# Changing a minibinder against a DUF2199 protein

The starting design is a helical minibinder of 74 residues, set against a DUF2199 domain-containing protein from the Telluria group, possibly a single domain of it.

Target: MKLVLFEYTCKCCGNFYKAPQINPYAYGEFLLRKRNSPTLRYLDALNTPAYAEVADELRVNEYTRALDDITRADVLQIIFGSAACDPDVDGEPFELGLLPCCTDCGETVSISWQITDPIEFVEKDLIPATFSGWLNLTGRDRKKKVLAVLTRLSRFAPTRGRREEI

Starting binder: MKEFLKKLSEKLFEAGASEELHSPESLREIKKALGNDEDEKFLMKKILIQNARQHFPDPEKAEKLIDKVFDEED

Binder helices 1 and 2 meet the target loop carrying P24, Y25 and Y27. Helix 4 runs across target F30 and the helices bearing Y51, R59, A73 and D74. The following loop reaches target W113, and helix 5 lies near target D69 and I70.

All structures and binding effects here are inferred by computation, not observed. Each candidate is compared with the parent, the best design so far.

## L48->K

What does lysine do in place of this helix 4 leucine? It makes a poorer predicted binder. Binder L48 rests against target Y27, whereas the candidate has no reliable placement. A charged tip probably suits that aromatic contact less than leucine does.

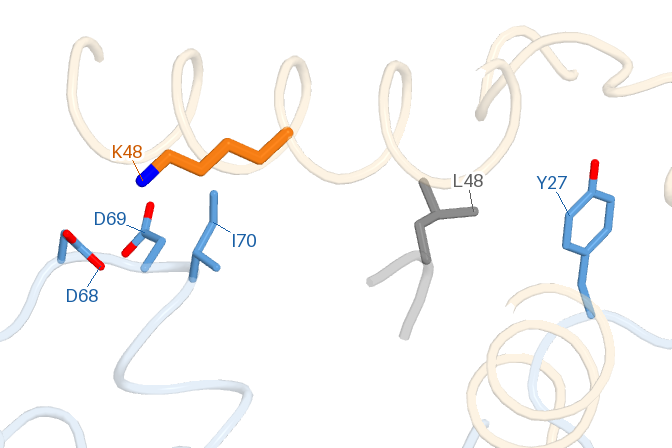
L48->K is overlaid on the parent's pose near target Y27, with the old side chain gray, the new orange and target residues blue. In every panel, a dashed line is a polar contact in that particular model; the text follows the consensus of the predictions, so the two can differ.

## F42->Y / I47->T / D67->E

How do two added hydroxyls and a longer acid fare? The candidate is a poorer predicted binder. In the parent, F42 meets target R59, I47 nestles among target A45, L46 and Y51, and D67 sits near the like-charged target D69. Threonine may fill that nonpolar site badly, but the new pose is too uncertain to tell.

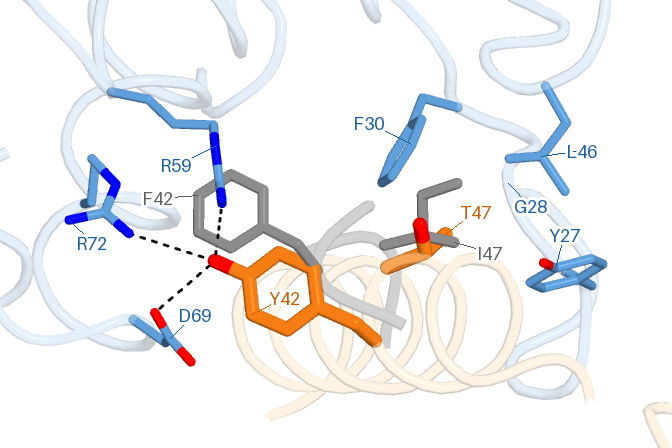
I47->T and F42->Y are shown with target F30, L46 and R59.

## S18->Y / I47->Y / H55->M

What follows from two tyrosines and a methionine? A poorer predicted binder results. The parent's S18 touches target Y25, and its H55 touches target F6 and P24. Tyrosine could crowd the space I47 fills beside target L46, though without a dependable pose no single change can be blamed.

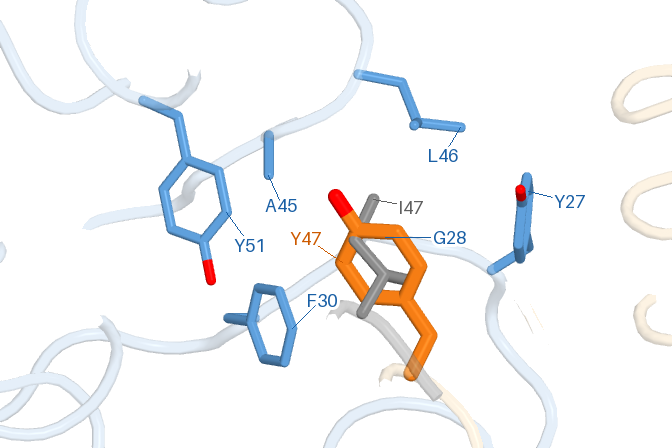
I47->Y is shown with target A45, L46 and Y51.

## L48->K / I49->K / R53->Y

How does helix 4 take two lysines and a tyrosine? This is a poorer predicted binder, with no settled pose. Charges replace the nonpolar contacts of L48 with target Y27 and I49 with target I70 and A73. Tyrosine also cannot reproduce R53's salt bridge to target D74.

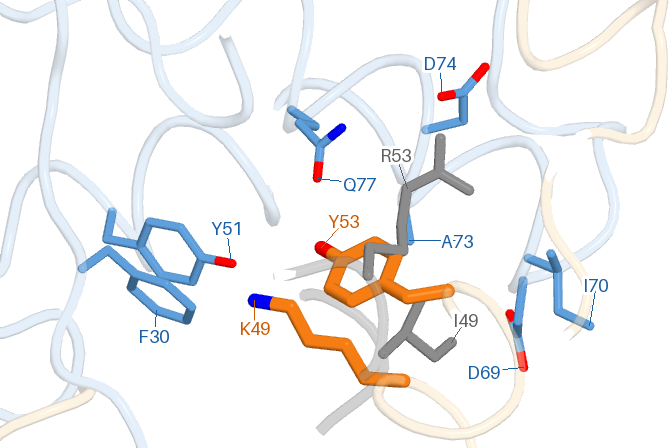
R53->Y and I49->K are overlaid on the parent's pose near target I70, A73 and D74.

## L5->M / F56->I / E63->R

What about two nonpolar swaps and a charge reversal? They give a poorer predicted binder that cannot be placed reliably. In the parent, L5 in helix 1 contacts target Y27, loop residue F56 grazes target W113, and E63 in helix 5 meets target I70. These contacts leave the cause unclear.

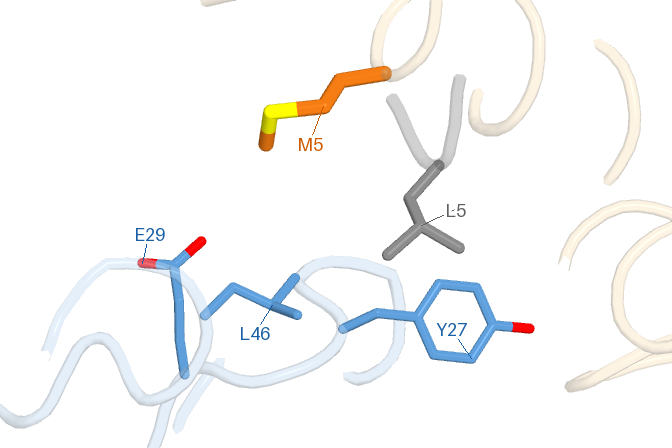
L5->M is overlaid on the parent's pose near target Y27, E29 and L46.

## L43->E

What does an acid do here in helix 4? The outcome is a poorer predicted binder, its pose unresolved. Binder L43 lies against target Y51 and A52. Glutamate would bring negative charge close to target D56, so repulsion is a plausible cause.

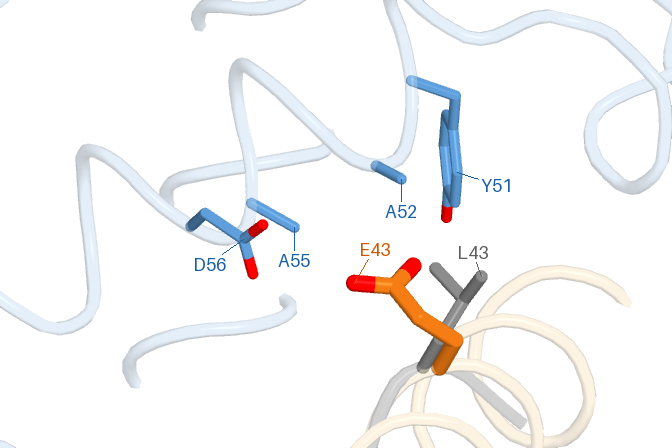
L43->E is overlaid on the parent's pose near target Y51, A52 and D56.

## K2->H / I47->T / P57->V

How do changes in helix 1, helix 4 and the loop combine? Together they make a poorer predicted binder with uncertain docking. The parent's K2 forms a salt bridge with target D44, I47 contacts target L46, and P57 leans on target S112 and W113. Histidine's weaker charge, threonine's polarity or the loss of proline's rigidity could each matter.

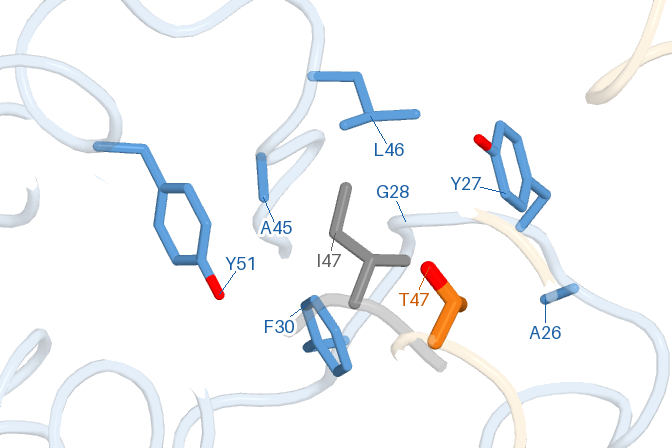
I47->T is shown with target A45, L46 and Y51.

## S18->I

What happens when this helix 2 serine becomes isoleucine? The candidate is a far better predicted binder and becomes the parent. Serine touches only target Y25, while isoleucine also reaches target P24, and its backbone hydrogen-bonds to Y25. Elsewhere, binder Q50 gains a hydrogen bond to target Q77. The branched nonpolar side chain probably fits the proline and tyrosine rings, steadying the interface.

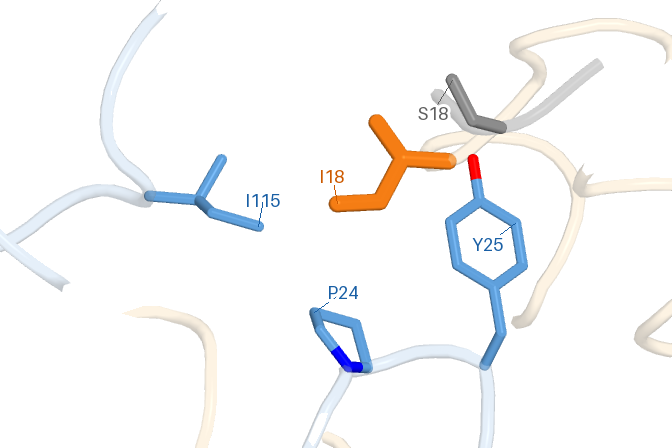
S18->I is shown with target P24, Y25 and I115.

## L5->Y / F13->M / P57->M

How do a tyrosine and two methionines compare with the new parent? They yield a far poorer predicted binder, lacking a trustworthy pose. Binder L5 and F13 in helix 1 contact target Y27 and Y25 respectively, and P57 contacts target W113. Flexible methionines may match these aromatic surfaces less well than the rings they replace.

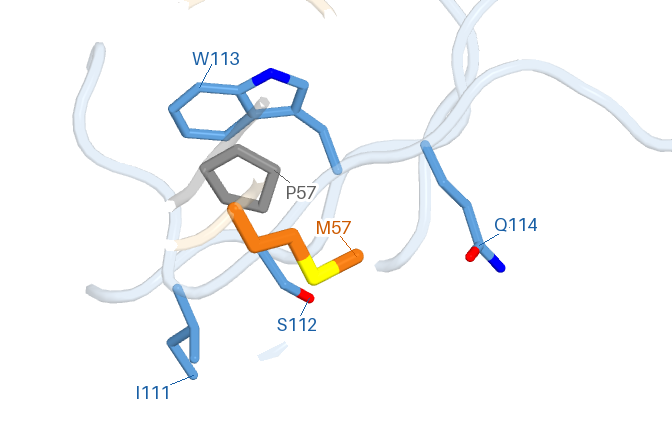
P57->M is overlaid on the parent's pose near target S112 and W113.

## F13->D / I49->K / F56->W

What comes of two charges and a larger ring? The result is a far poorer predicted binder with no clear placement. The parent's F56 only brushes target W113, but F13 covers target Y25 and I49 meets target I70 and A73. Putting charges into those nonpolar contacts is a likely cost.

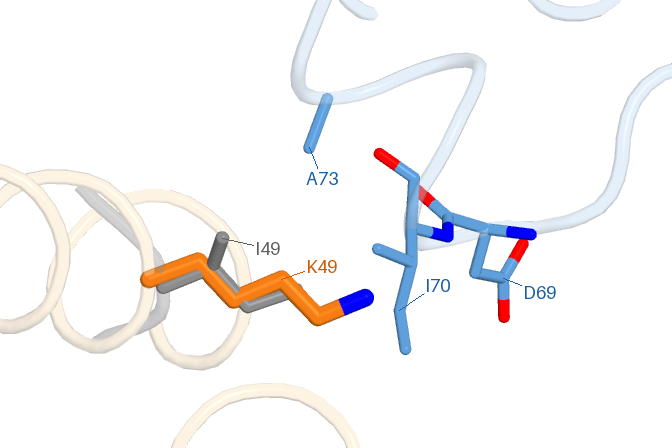
I49->K is overlaid on the parent's pose near target D69, I70 and A73.

## L8->M / R53->L / P57->M

What do two methionines and a leucine bring? A far poorer predicted binder emerges, and its pose is unreliable. Binder L8 in helix 1 touches target Y27, and P57 touches target W113. R53 pairs with target D74 and hydrogen-bonds to target I70's backbone. Leucine's side chain can do neither, which may contribute.

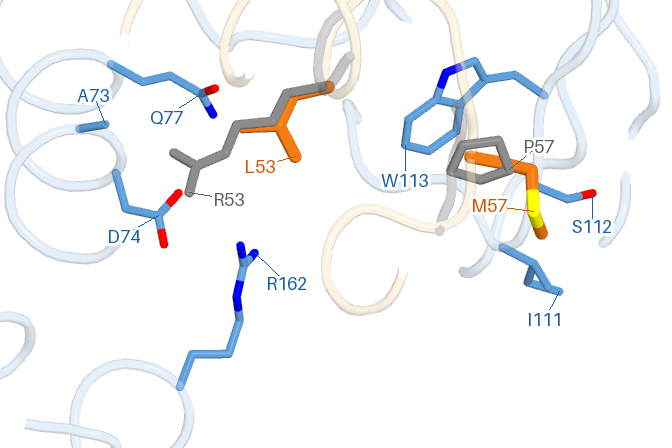
R53->L and P57->M are shown with target D74, Q77 and W113.

## L43->F / R53->F / K64->F

How do three phenylalanines fare? They make a far poorer predicted binder, without convincing docking. The parent's L43 contacts target Y51 and A52, and K64 in helix 5 skims target I70. Replacing R53 again removes target D74's charged partner, though its share of the loss is unknown.

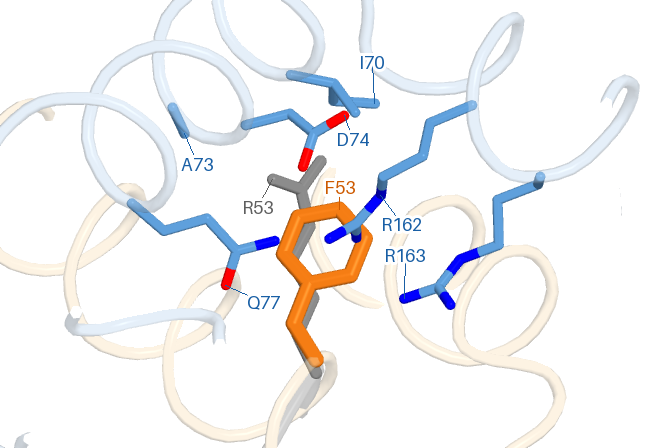
R53->F is shown with target I70, A73 and D74.

## S9->L / F42->E / R53->G

What is the effect of leucine in helix 1 with glutamate and glycine in helix 4? This candidate is a far poorer predicted binder and has no firm pose. Binder S9 hydrogen-bonds to target Y25's backbone, F42 lies against target A55 and R59, and R53 pairs with target D74. The replacements remove a hydroxyl, a ring and a positive charge, and glycine may also loosen the helix.

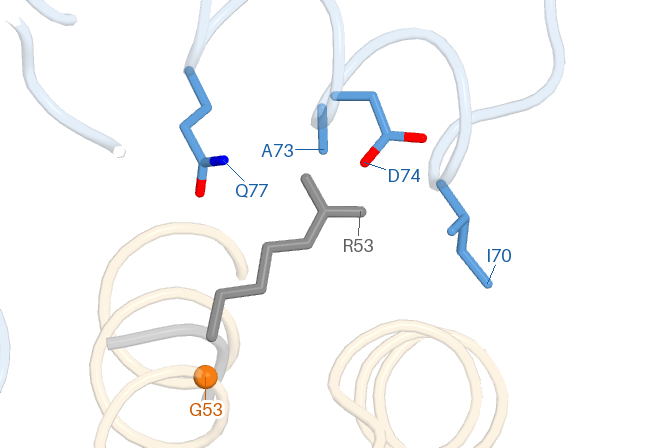
R53->G is overlaid on the parent's pose near target A73, D74 and Q77.

## L8->I / D39->H / D71->Q

What happens when a leucine becomes isoleucine and two acids go? The candidate is a poorer predicted binder. I8 has only a faint hold on target Y27. H39 in helix 4 trades the salt bridge with target R59 for a hydrogen bond to target D56. Q71 in helix 5 ends a like-charge pairing with target D69 but makes no lasting contact. Binder L43, Q50 and R53 also lose contacts, so the losses seem to outweigh that relief.

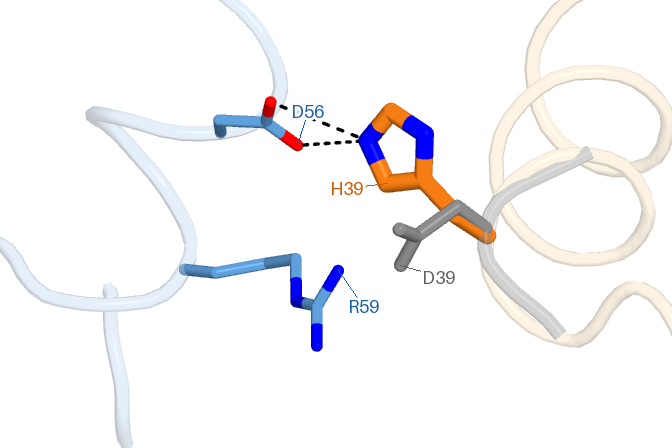
D39->H is shown with target D56 and R59.

## L21->M / F42->Y / K46->M

How do two methionines and a tyrosine work across helices 2 and 4? They give a better predicted binder, and all are carried forward. M21 keeps target Y25 and Y27 but releases P24, while Y42 retains target A55 and R59. M46 still meets target A73 and L76, giving up a hydrogen bond to target D69's backbone but removing a positive charge near target R72. Binder N51 gains a hydrogen bond to target A26's backbone. Reduced repulsion may help, though no change is isolated.

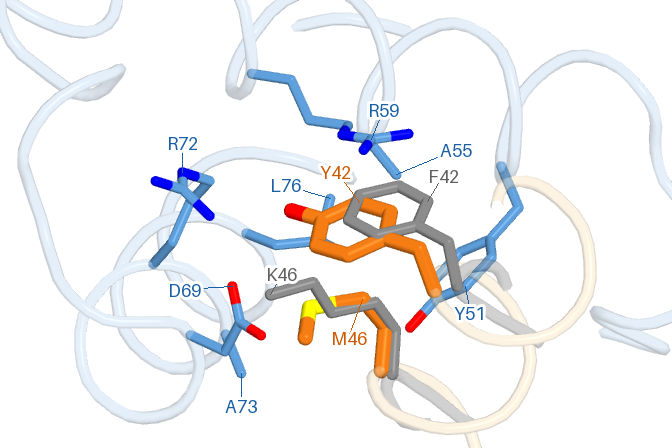
K46->M and F42->Y are shown with target R59, R72 and L76.

## L12->A / L43->H / Q50->N

What do alanine, histidine and asparagine do here? The combination is a better predicted binder and is kept. A12 in helix 1 still touches target Y25. H43 leaves target Y51 and hydrogen-bonds to target D56, a pairing that should suit histidine better than glutamate. N50 shifts its hydrogen bond from target Q77 to Y51 and loses target L96. Elsewhere, binder Y42 gains a hydrogen bond to target A55's backbone, while binder N51 and R53 lose some contacts. The new polar pairings may explain the gain, but the credit cannot be divided.

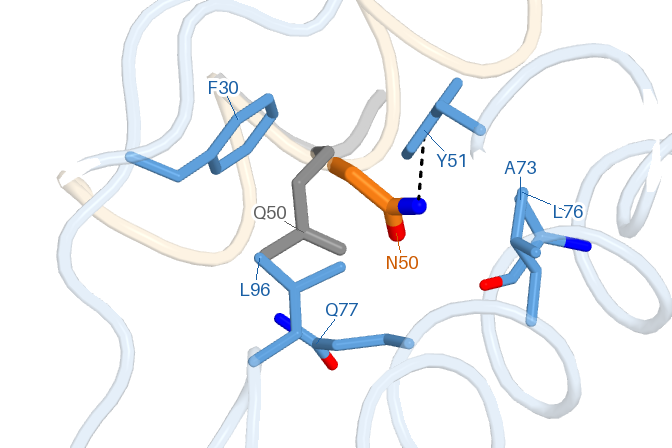
Q50->N is shown with target F30, Y51 and Q77.

## What the target wants from a binder

This last candidate is the best overall, a far better predicted binder than the start, with a confidently modelled interface.

Final binder: MKEFLKKLSEKAFEAGAIEEMHSPESLREIKKALGNDEDEKYHMKMILINNARQHFPDPEKAEKLIDKVFDEED

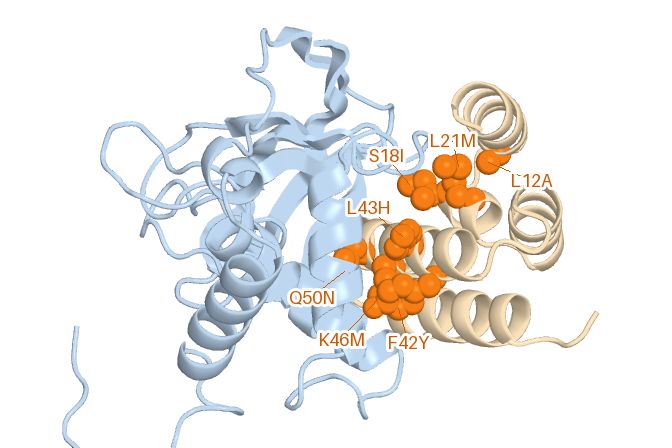
The final complex shows the target in pale blue, the binder in pale orange and the changed side chains as orange spheres.

The predictions favor nonpolar cover for target P24, Y25 and Y27, supplied by binder L5, F13, M21, L48 and especially I18, the only improvement traced to a single change. In helix 4, they favor branched nonpolar residues at 47 and 49, an aromatic at 42, and D39 and R53 opposite target R59 and D74. Uncharged M46 near target R72 and hydrogen-bonding H43 and N50 also fit, and P57 stays against target W113. Support for most of these comes only from grouped changes.

The clearest things to avoid are lysine at binder position 48 and glutamate at 43, each a poorer predicted binder on its own. Every candidate replacing I47, I49, R53 or P57 also falls behind, though always with other changes present.